# Binder design against a Fibrobacter sorting domain-containing protein

The target is a Por secretion system C-terminal sorting domain-containing protein from an unclassified Fibrobacter, possibly just one domain of it.

Target sequence: MAPVLYVGYYDNSRSVGGEAMDGGYTLTKVNIDIVNLECNFDLTVGYPQFVQIEILNESGKRMLTVAARELAGEKKTNFKFKAKAFPTGKYTLKIIGEAFTAEQKFFILN

Starting binder sequence: MAEEEEEYEDVEELMEEARQVLEQVRREGGSEELFDRLFRYARLLARAFRRERSRELKNLLVEHYNAMNEMLQ

Here is the predicted structure of the unmutated complex.
């Protein structure tokens, strides 16, 4: 029995740092190039699905849509975005899949 | 843009204080108080780095970024 598939149907939208493995996905920490203020992260989803990836500011306002597209299952995808226009502060990387929501907070100094 | 509350007078003193904060984080783990200290020094380190591009300042700034981001998780 593949417990991962069964676990993918319960709510895992808790804000535990965006590193949760529930729902059959893997999300790396946001890597920040402090010289160019260019950020990247990797996402792997357990099965083919549409994902929406957004950056929110501390007030919850969407600053940027990084991607909104279908991802192949079990394939690591690298996503990049620029934070040069982001004021200094805390931000949230939010990923909305078909059966999961992941969040990871990160900090920008600009 | 408003002045960013520049409070360091000596870059070497700033760097030493920033190293002490990192050491405290290593000993005690994360807390809201330590996050705020990391943030304050990170702003000062970033300002110093823009004024004097040095490898040591860059490394300390990166360490502060990493520590802050780890605490946010």
């Amino acid at each position: 029995m593949a417990p991962v598939l069964y676990v993918g149907y319960y709510d895992n939208s808790r804000s535990v740092g965006g590193e949760a493995m529930d729902g059959g996905y893997t999300l790396t920490k946001v890597n920040i190039d402090i010289v160019n203020l260019e950020c990247n992260f990797d996402l792997t989803v357990g099965y083919p699905q549409f994902v929406q990836i957004e950056i929110l500011n501390e007030s919850g306002k969407r600053m940027l849509t990084v991607a909104a597209r279908e991802l192949a299952g079990e394939k690591k995808t690298n996503f990049k975005f620029k934070a040069k226009a982001f004021p200094t502060g805390k931000y949230t990387l939010k990923i909305i899949g078909e059966a999961f929501t992941a969040e990871q907070k990160f900090f920008i100094l600009n | 843009m408003a002045e960013e509350e520049e409070e360091y007078e000596d870059v070497e003193e700033l760097m030493e204080e920033a190293r002490q904060v990192l050491e405290q984080v290593r000993r005690e783990g994360g807390s809201e108080e330590l996050f705020d200290r990391l943030f304050r020094y990170a702003r000062l380190l970033a300002r110093a780095f823009r004024r004097e591009r040095s490898r040591e300042l860059k490394n300390l700034l990166v360490e502060h970024y990493n520590a802050m981001n780890e605490m946010l998780q």

All structures and binding outcomes here are computational predictions, not laboratory measurements.

## Round 1: Asn69Glu

Asn69Glu, in the binder's third helix, is predicted to be helpful. Asn69 rests against target Phe106 and hydrogen-bonds to the Phe107 backbone, whereas the negatively charged glutamate forms a salt bridge with target Lys29. The binder also shifts: its Ala42 and Ala46 reach target Leu109, while Phe35 and Phe39 each lose a contact. The gain may therefore reflect more than the charge pair. This variant becomes the current lead.

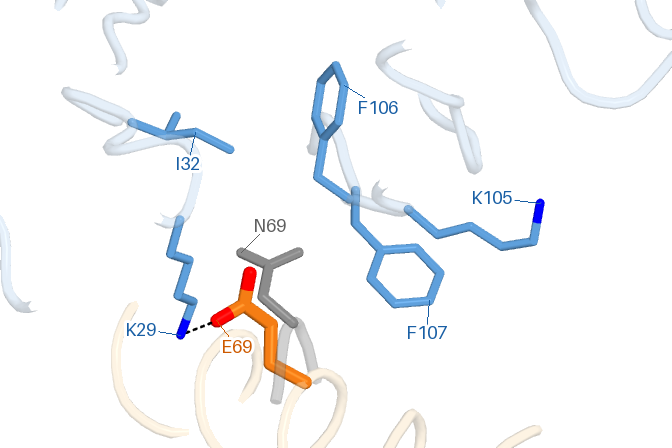
Asn69Glu near target Lys29, Phe106 and Phe107, with the old side chain gray, the new one orange and target residues blue. These views use one predicted model apiece and draw its polar contacts as dashes; the description keeps to bonds found in a majority of the models.

## Round 2: Tyr65Gln

Tyr65Gln, also in helix 3, is predicted to be very damaging and is dropped. The tyrosine lies against target Ile32, Phe107 and Leu109 and hydrogen-bonds to the Phe107 backbone. With glutamine, no reliable binding arrangement emerges, probably because a smaller, polar side chain cannot cover this hydrophobic patch.

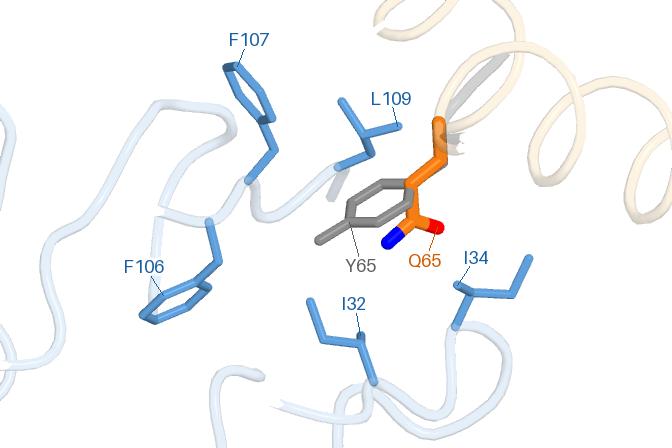
Tyr65Gln overlaid on the earlier pose, near target Ile32, Phe107 and Leu109.

## Round 3: Arg43Lys

In helix 2, Arg43Lys is predicted to be harmless. Both long, positively charged side chains lean on target Thr88, so arginine's guanidinium group seems dispensable. With nothing gained, the current lead keeps Arg43.

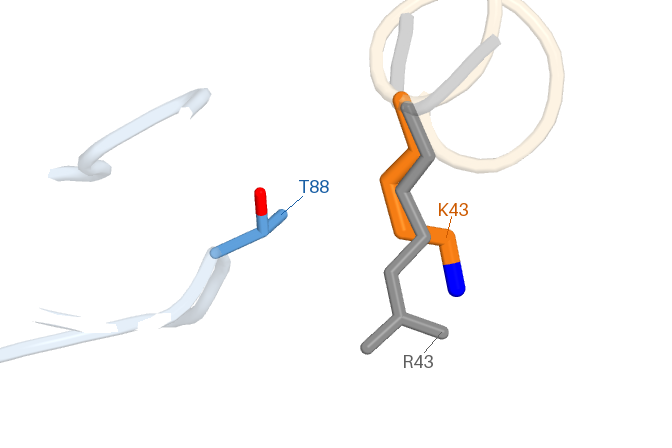
Arg43Lys beside target Thr88.

## Round 4: Arg50Asp and Tyr65Trp

Together, Arg50Asp in helix 2 and Tyr65Trp in helix 3 are predicted to be severely harmful, and neither is kept. Arg50 hydrogen-bonds to the backbone of target Ile34 and Leu109 and touches Leu37, while Tyr65 covers the hydrophobic patch. The variant has no dependable placement on the target. Aspartate cannot donate arginine's hydrogen bonds and tryptophan may fit poorly, but this round cannot separate the two effects.

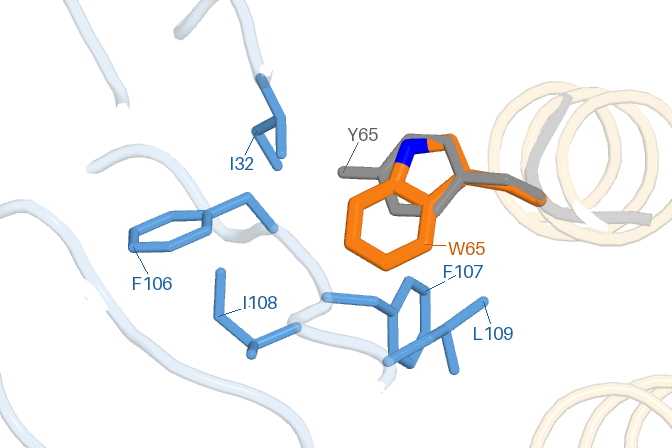
Tyr65Trp overlaid on the earlier pose, near target Ile32, Phe107 and Leu109.

## Round 5: Leu45Val

Leu45Val is predicted to be advantageous and joins the current lead. Neither side chain at this helix 2 position touches the target consistently, so the contacts do not explain the gain. A change in the binder's internal packing is one possibility.

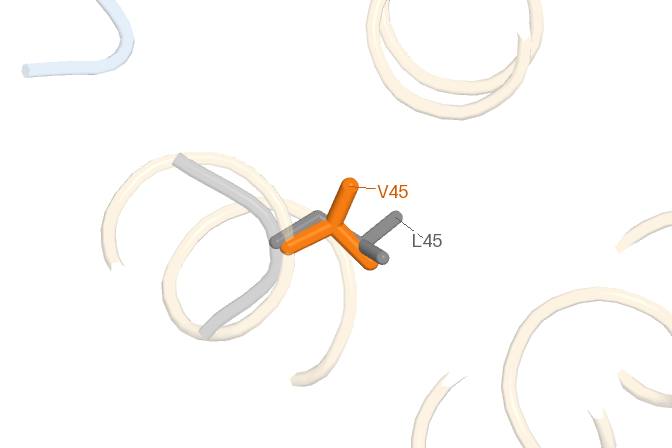
Leu45Val, with the old binder overlaid on the new pose and no target residue near enough to draw.

## Round 6: Asn66Asp

Adding a negative charge to helix 3 with Asn66Asp is predicted to be tolerated. The two residues are similar in size, and neither has a lasting contact with the target. Asn66 stays.

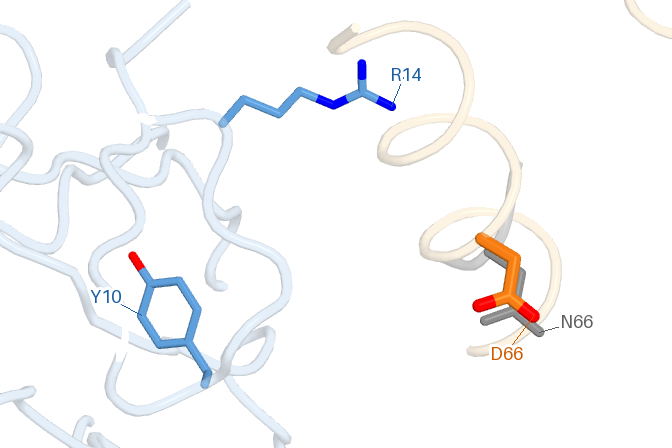
Asn66Asp with target Tyr10 and Arg14.

## Round 7: Tyr65Asp

Tyr65Asp is predicted to be highly harmful and is rejected. Tyrosine's ring packs against target Ile32, Phe107 and Leu109, whereas the aspartate variant cannot be placed with confidence. A short, charged side chain would leave those residues uncovered and be costly to bury.

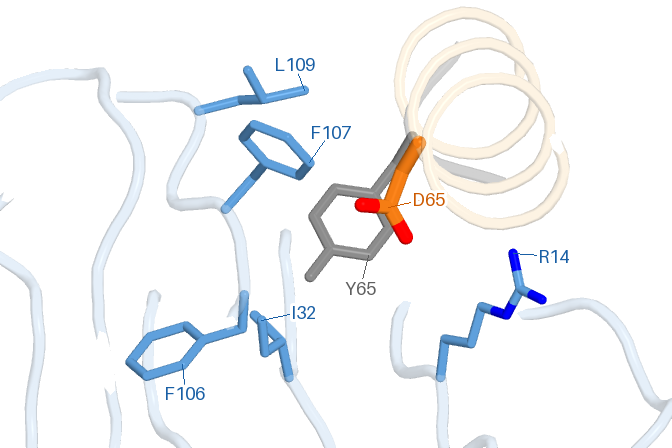
Tyr65Asp overlaid on the earlier pose, near target Ile32, Phe107 and Leu109.

## Round 8: Tyr65Trp

On its own, Tyr65Trp is predicted to be strongly damaging, so Tyr65 remains. Tyrosine's contacts with target Ile32, Phe107 and Leu109 again give way to an uncertain pose. An aromatic ring is apparently not enough: since smaller and larger replacements all fare badly, the site probably favors tyrosine's particular shape, perhaps with its hydroxyl. Tryptophan could also account for round 4, leaving the effect of Arg50Asp unknown.

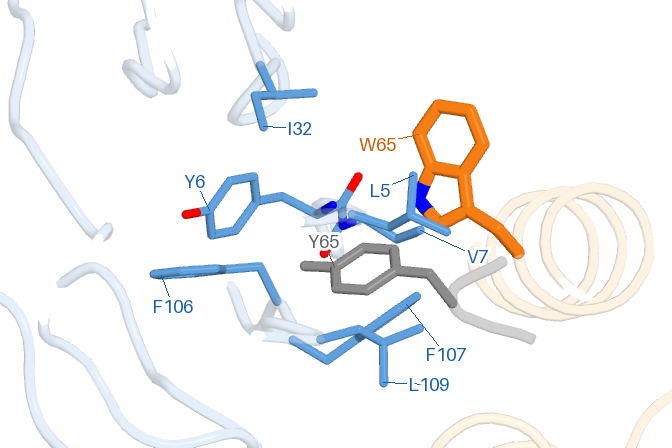
Tyr65Trp with target residues including Ile32, Phe107 and Leu109.

## Round 9: Glu69Gln

Glu69Gln is predicted to be harmless, and the current lead retains glutamate. The salt bridge to target Lys29 gives way to a hydrogen bond with the Phe107 backbone, so the charge seems unnecessary. Asparagine makes a hydrogen bond there too, which suggests that the extra length shared by glutamate and glutamine may matter more.

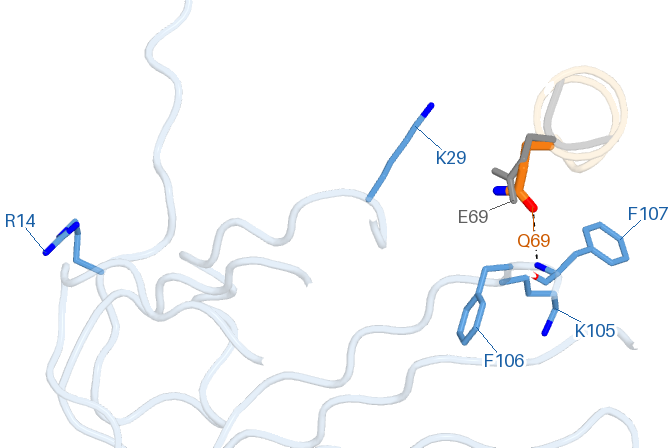
Glu69Gln near target Lys29, Phe106 and Phe107.

## Round 10: Ala46Asn

Ala46Asn, in helix 2, is predicted to be helpful and is carried forward. Both residues touch target Leu109, and the larger asparagine may fit against it more closely. However, binder Phe39 and Leu61 lose contact with Leu109, and Lys58 leaves target Val35, so the contacts offer no clear explanation.

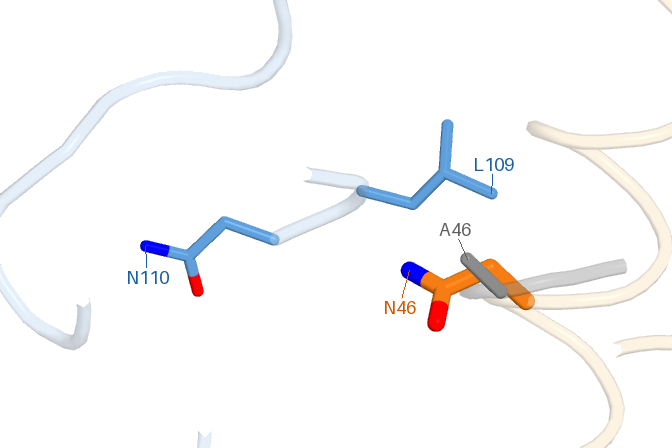
Ala46Asn beside target Leu109 and Asn110.

## Round 11: Phe35Gly and Leu61Met

Combining Phe35Gly in helix 2 with Leu61Met in helix 3 is predicted to be very harmful, and both are discarded. Glycine loses phenylalanine's contact with target Phe107. Methionine preserves leucine's contact with target Ile34, and binder Lys58 regains Val35. Removing an aromatic ring and putting flexible glycine in a helix is the likelier cause, though neither change is tested alone.

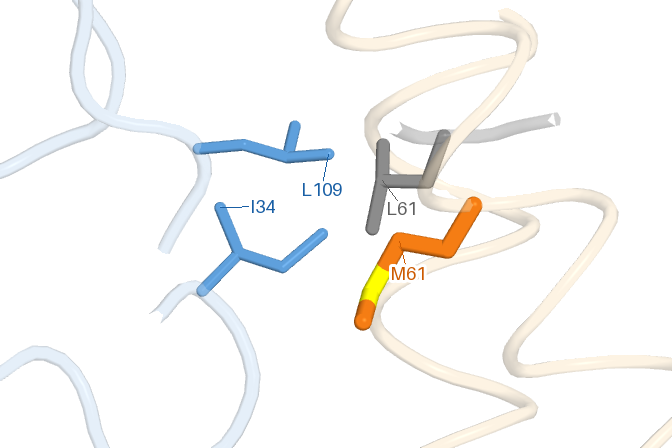
Leu61Met near target Ile34 and Leu109.

## Round 12: Lys58Leu

Lys58Leu, in helix 3, is predicted to be tolerated. Lysine touches target Ile34, and leucine reaches both Ile34 and Val35. The extra hydrophobic contact brings no evident benefit, perhaps because lysine's carbon chain already does enough. Lys58 is retained.

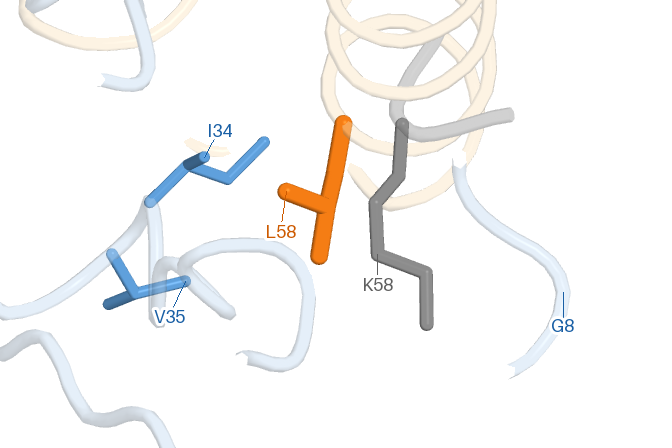
Lys58Leu near target Ile34 and Val35.

## Round 13: Glu7Asp and Arg43Lys

Glu7Asp, in a binder loop, and Arg43Lys are jointly predicted to be advantageous, and both enter the current lead. Position 7 has no persistent target contact before or after. Lys43 keeps arginine's contact with target Thr88, while binder Phe39 returns to target Leu109, which may contribute. Arg43Lys alone was neutral in an earlier design and Glu7Asp is never tried alone, so neither can take the credit.

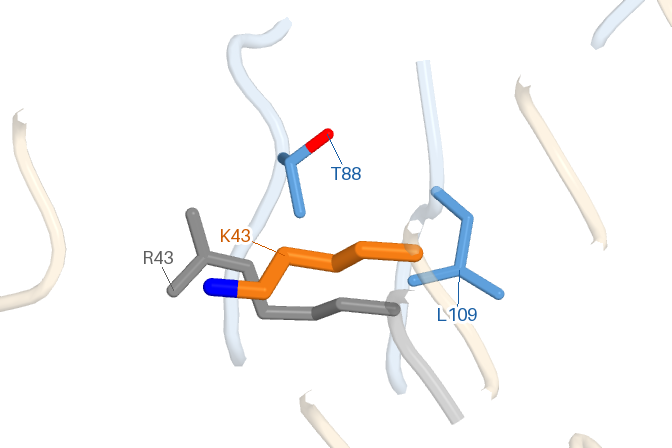
Arg43Lys near target Thr88 and Leu109.

## Round 14: Leu72Ser

Near the end of helix 3, Leu72Ser is predicted to be severely damaging and is set aside. Leucine packs against target Lys105 and Phe107. With serine the binder moves, and position 72 instead touches target Tyr9 and Tyr10, hydrogen-bonding to the Tyr9 backbone.

New contacts appear, including a salt bridge from binder Asp36 to target Lys90. But binder Asn46 leaves target Leu109, Phe49 leaves Val35, and Arg50 loses its hydrogen bond to the Ile34 backbone. Leucine's nonpolar bulk probably helps hold the whole binder in position.

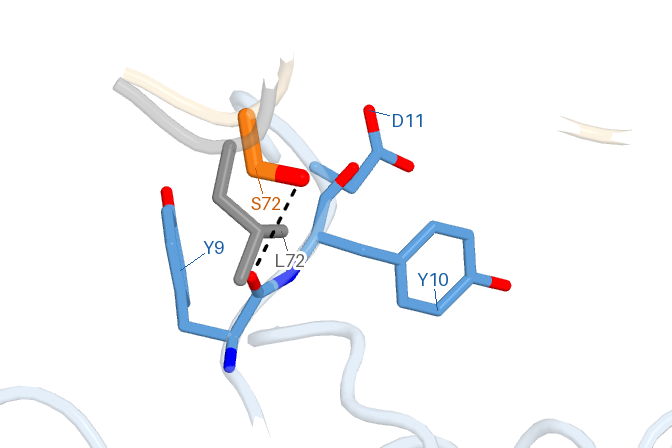
Leu72Ser near target Tyr9, Tyr10 and Asp11, with the old binder overlaid on the new pose.

## Round 15: Val62Ala

Val62Ala, in helix 3, is predicted to be highly damaging, so valine stays. Valine only grazes target Ile34, and alanine has no regular target contact. Yet the binder shifts, and its Leu72 loses target Lys105. So light a contact hardly explains so large an effect; valine may help set the angle of the helix.

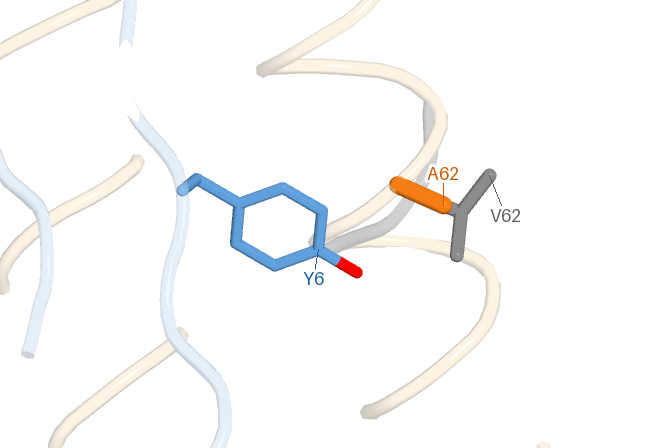
Val62Ala near target Tyr6, with the old binder overlaid on the new pose.

## Round 16: Arg37Lys

Arg37Lys is predicted to be harmless. It preserves the positive charge at a helix 2 position where neither residue engages the target consistently. The current lead is unchanged.

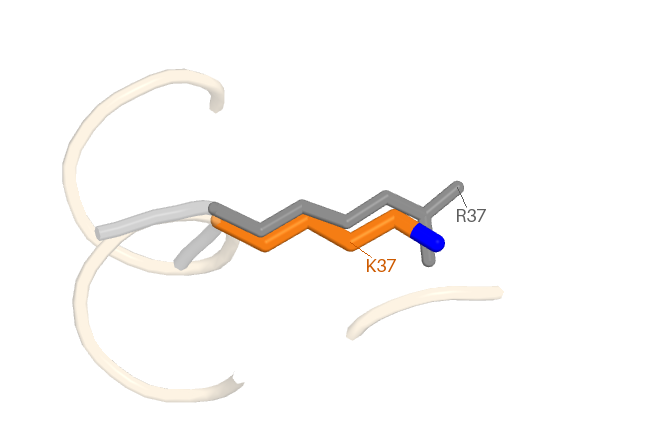
Arg37Lys, with no target residue near enough to draw.

## The final design

The best design comes from round 13 and carries Glu7Asp, Arg43Lys, Leu45Val, Ala46Asn and Asn69Glu. It is predicted to be a large improvement on the starting binder, with a confidently modelled interface.

Final binder sequence: MAEEEEDYEDVEELMEEARQVLEQVRREGGSEELFDRLFRYAKLVNRAFRRERSRELKNLLVEHYNAMEEMLQ

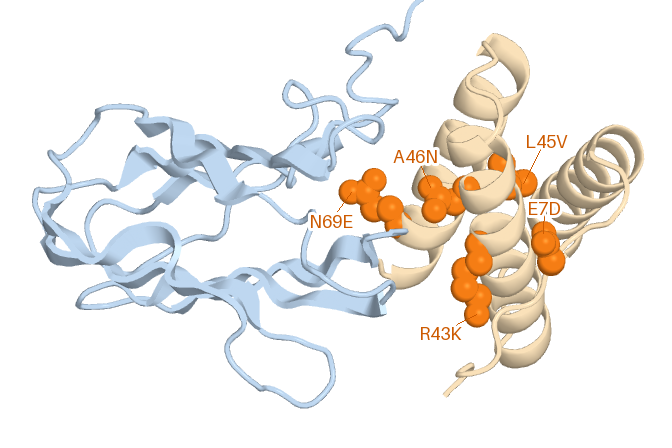
The final complex, with the target pale blue, the binder pale orange and side chains that differ from the start as orange spheres.

## What this target wants from a binder

The predictions favor covering the hydrophobic surface formed by target Ile32, Ile34, Val35, Phe107 and Leu109. Binder Tyr65 is central, touching all of these but Val35 and hydrogen-bonding to the Leu109 backbone. They also favor a sizeable nonpolar residue at binder position 72, against target Lys105 and Phe107, and valine over alanine at 62.

Around this core, binder Phe35 and Met68 meet target Phe107; Phe39, Ala42, Asn46 and Met68 meet Leu109; Leu61 meets Ile34; and Phe49 meets Val35. Binder Arg50 hydrogen-bonds to the backbone of target Ile34 and Val35. Most of these roles rest on modelled contacts alone.

Other binder positions allow some choice: lysine or arginine at 43, lysine or leucine at 58, and glutamate or glutamine at 69. Glu69 ends up against target Tyr10, without its earlier salt bridge. Asparagine is favored over alanine at 46, and valine over leucine at 45, which has no consistent target contact.

The predictions argue against glutamine, aspartate or tryptophan at 65, against shrinking Leu72 or Val62, and against pairing Phe35Gly with Leu61Met.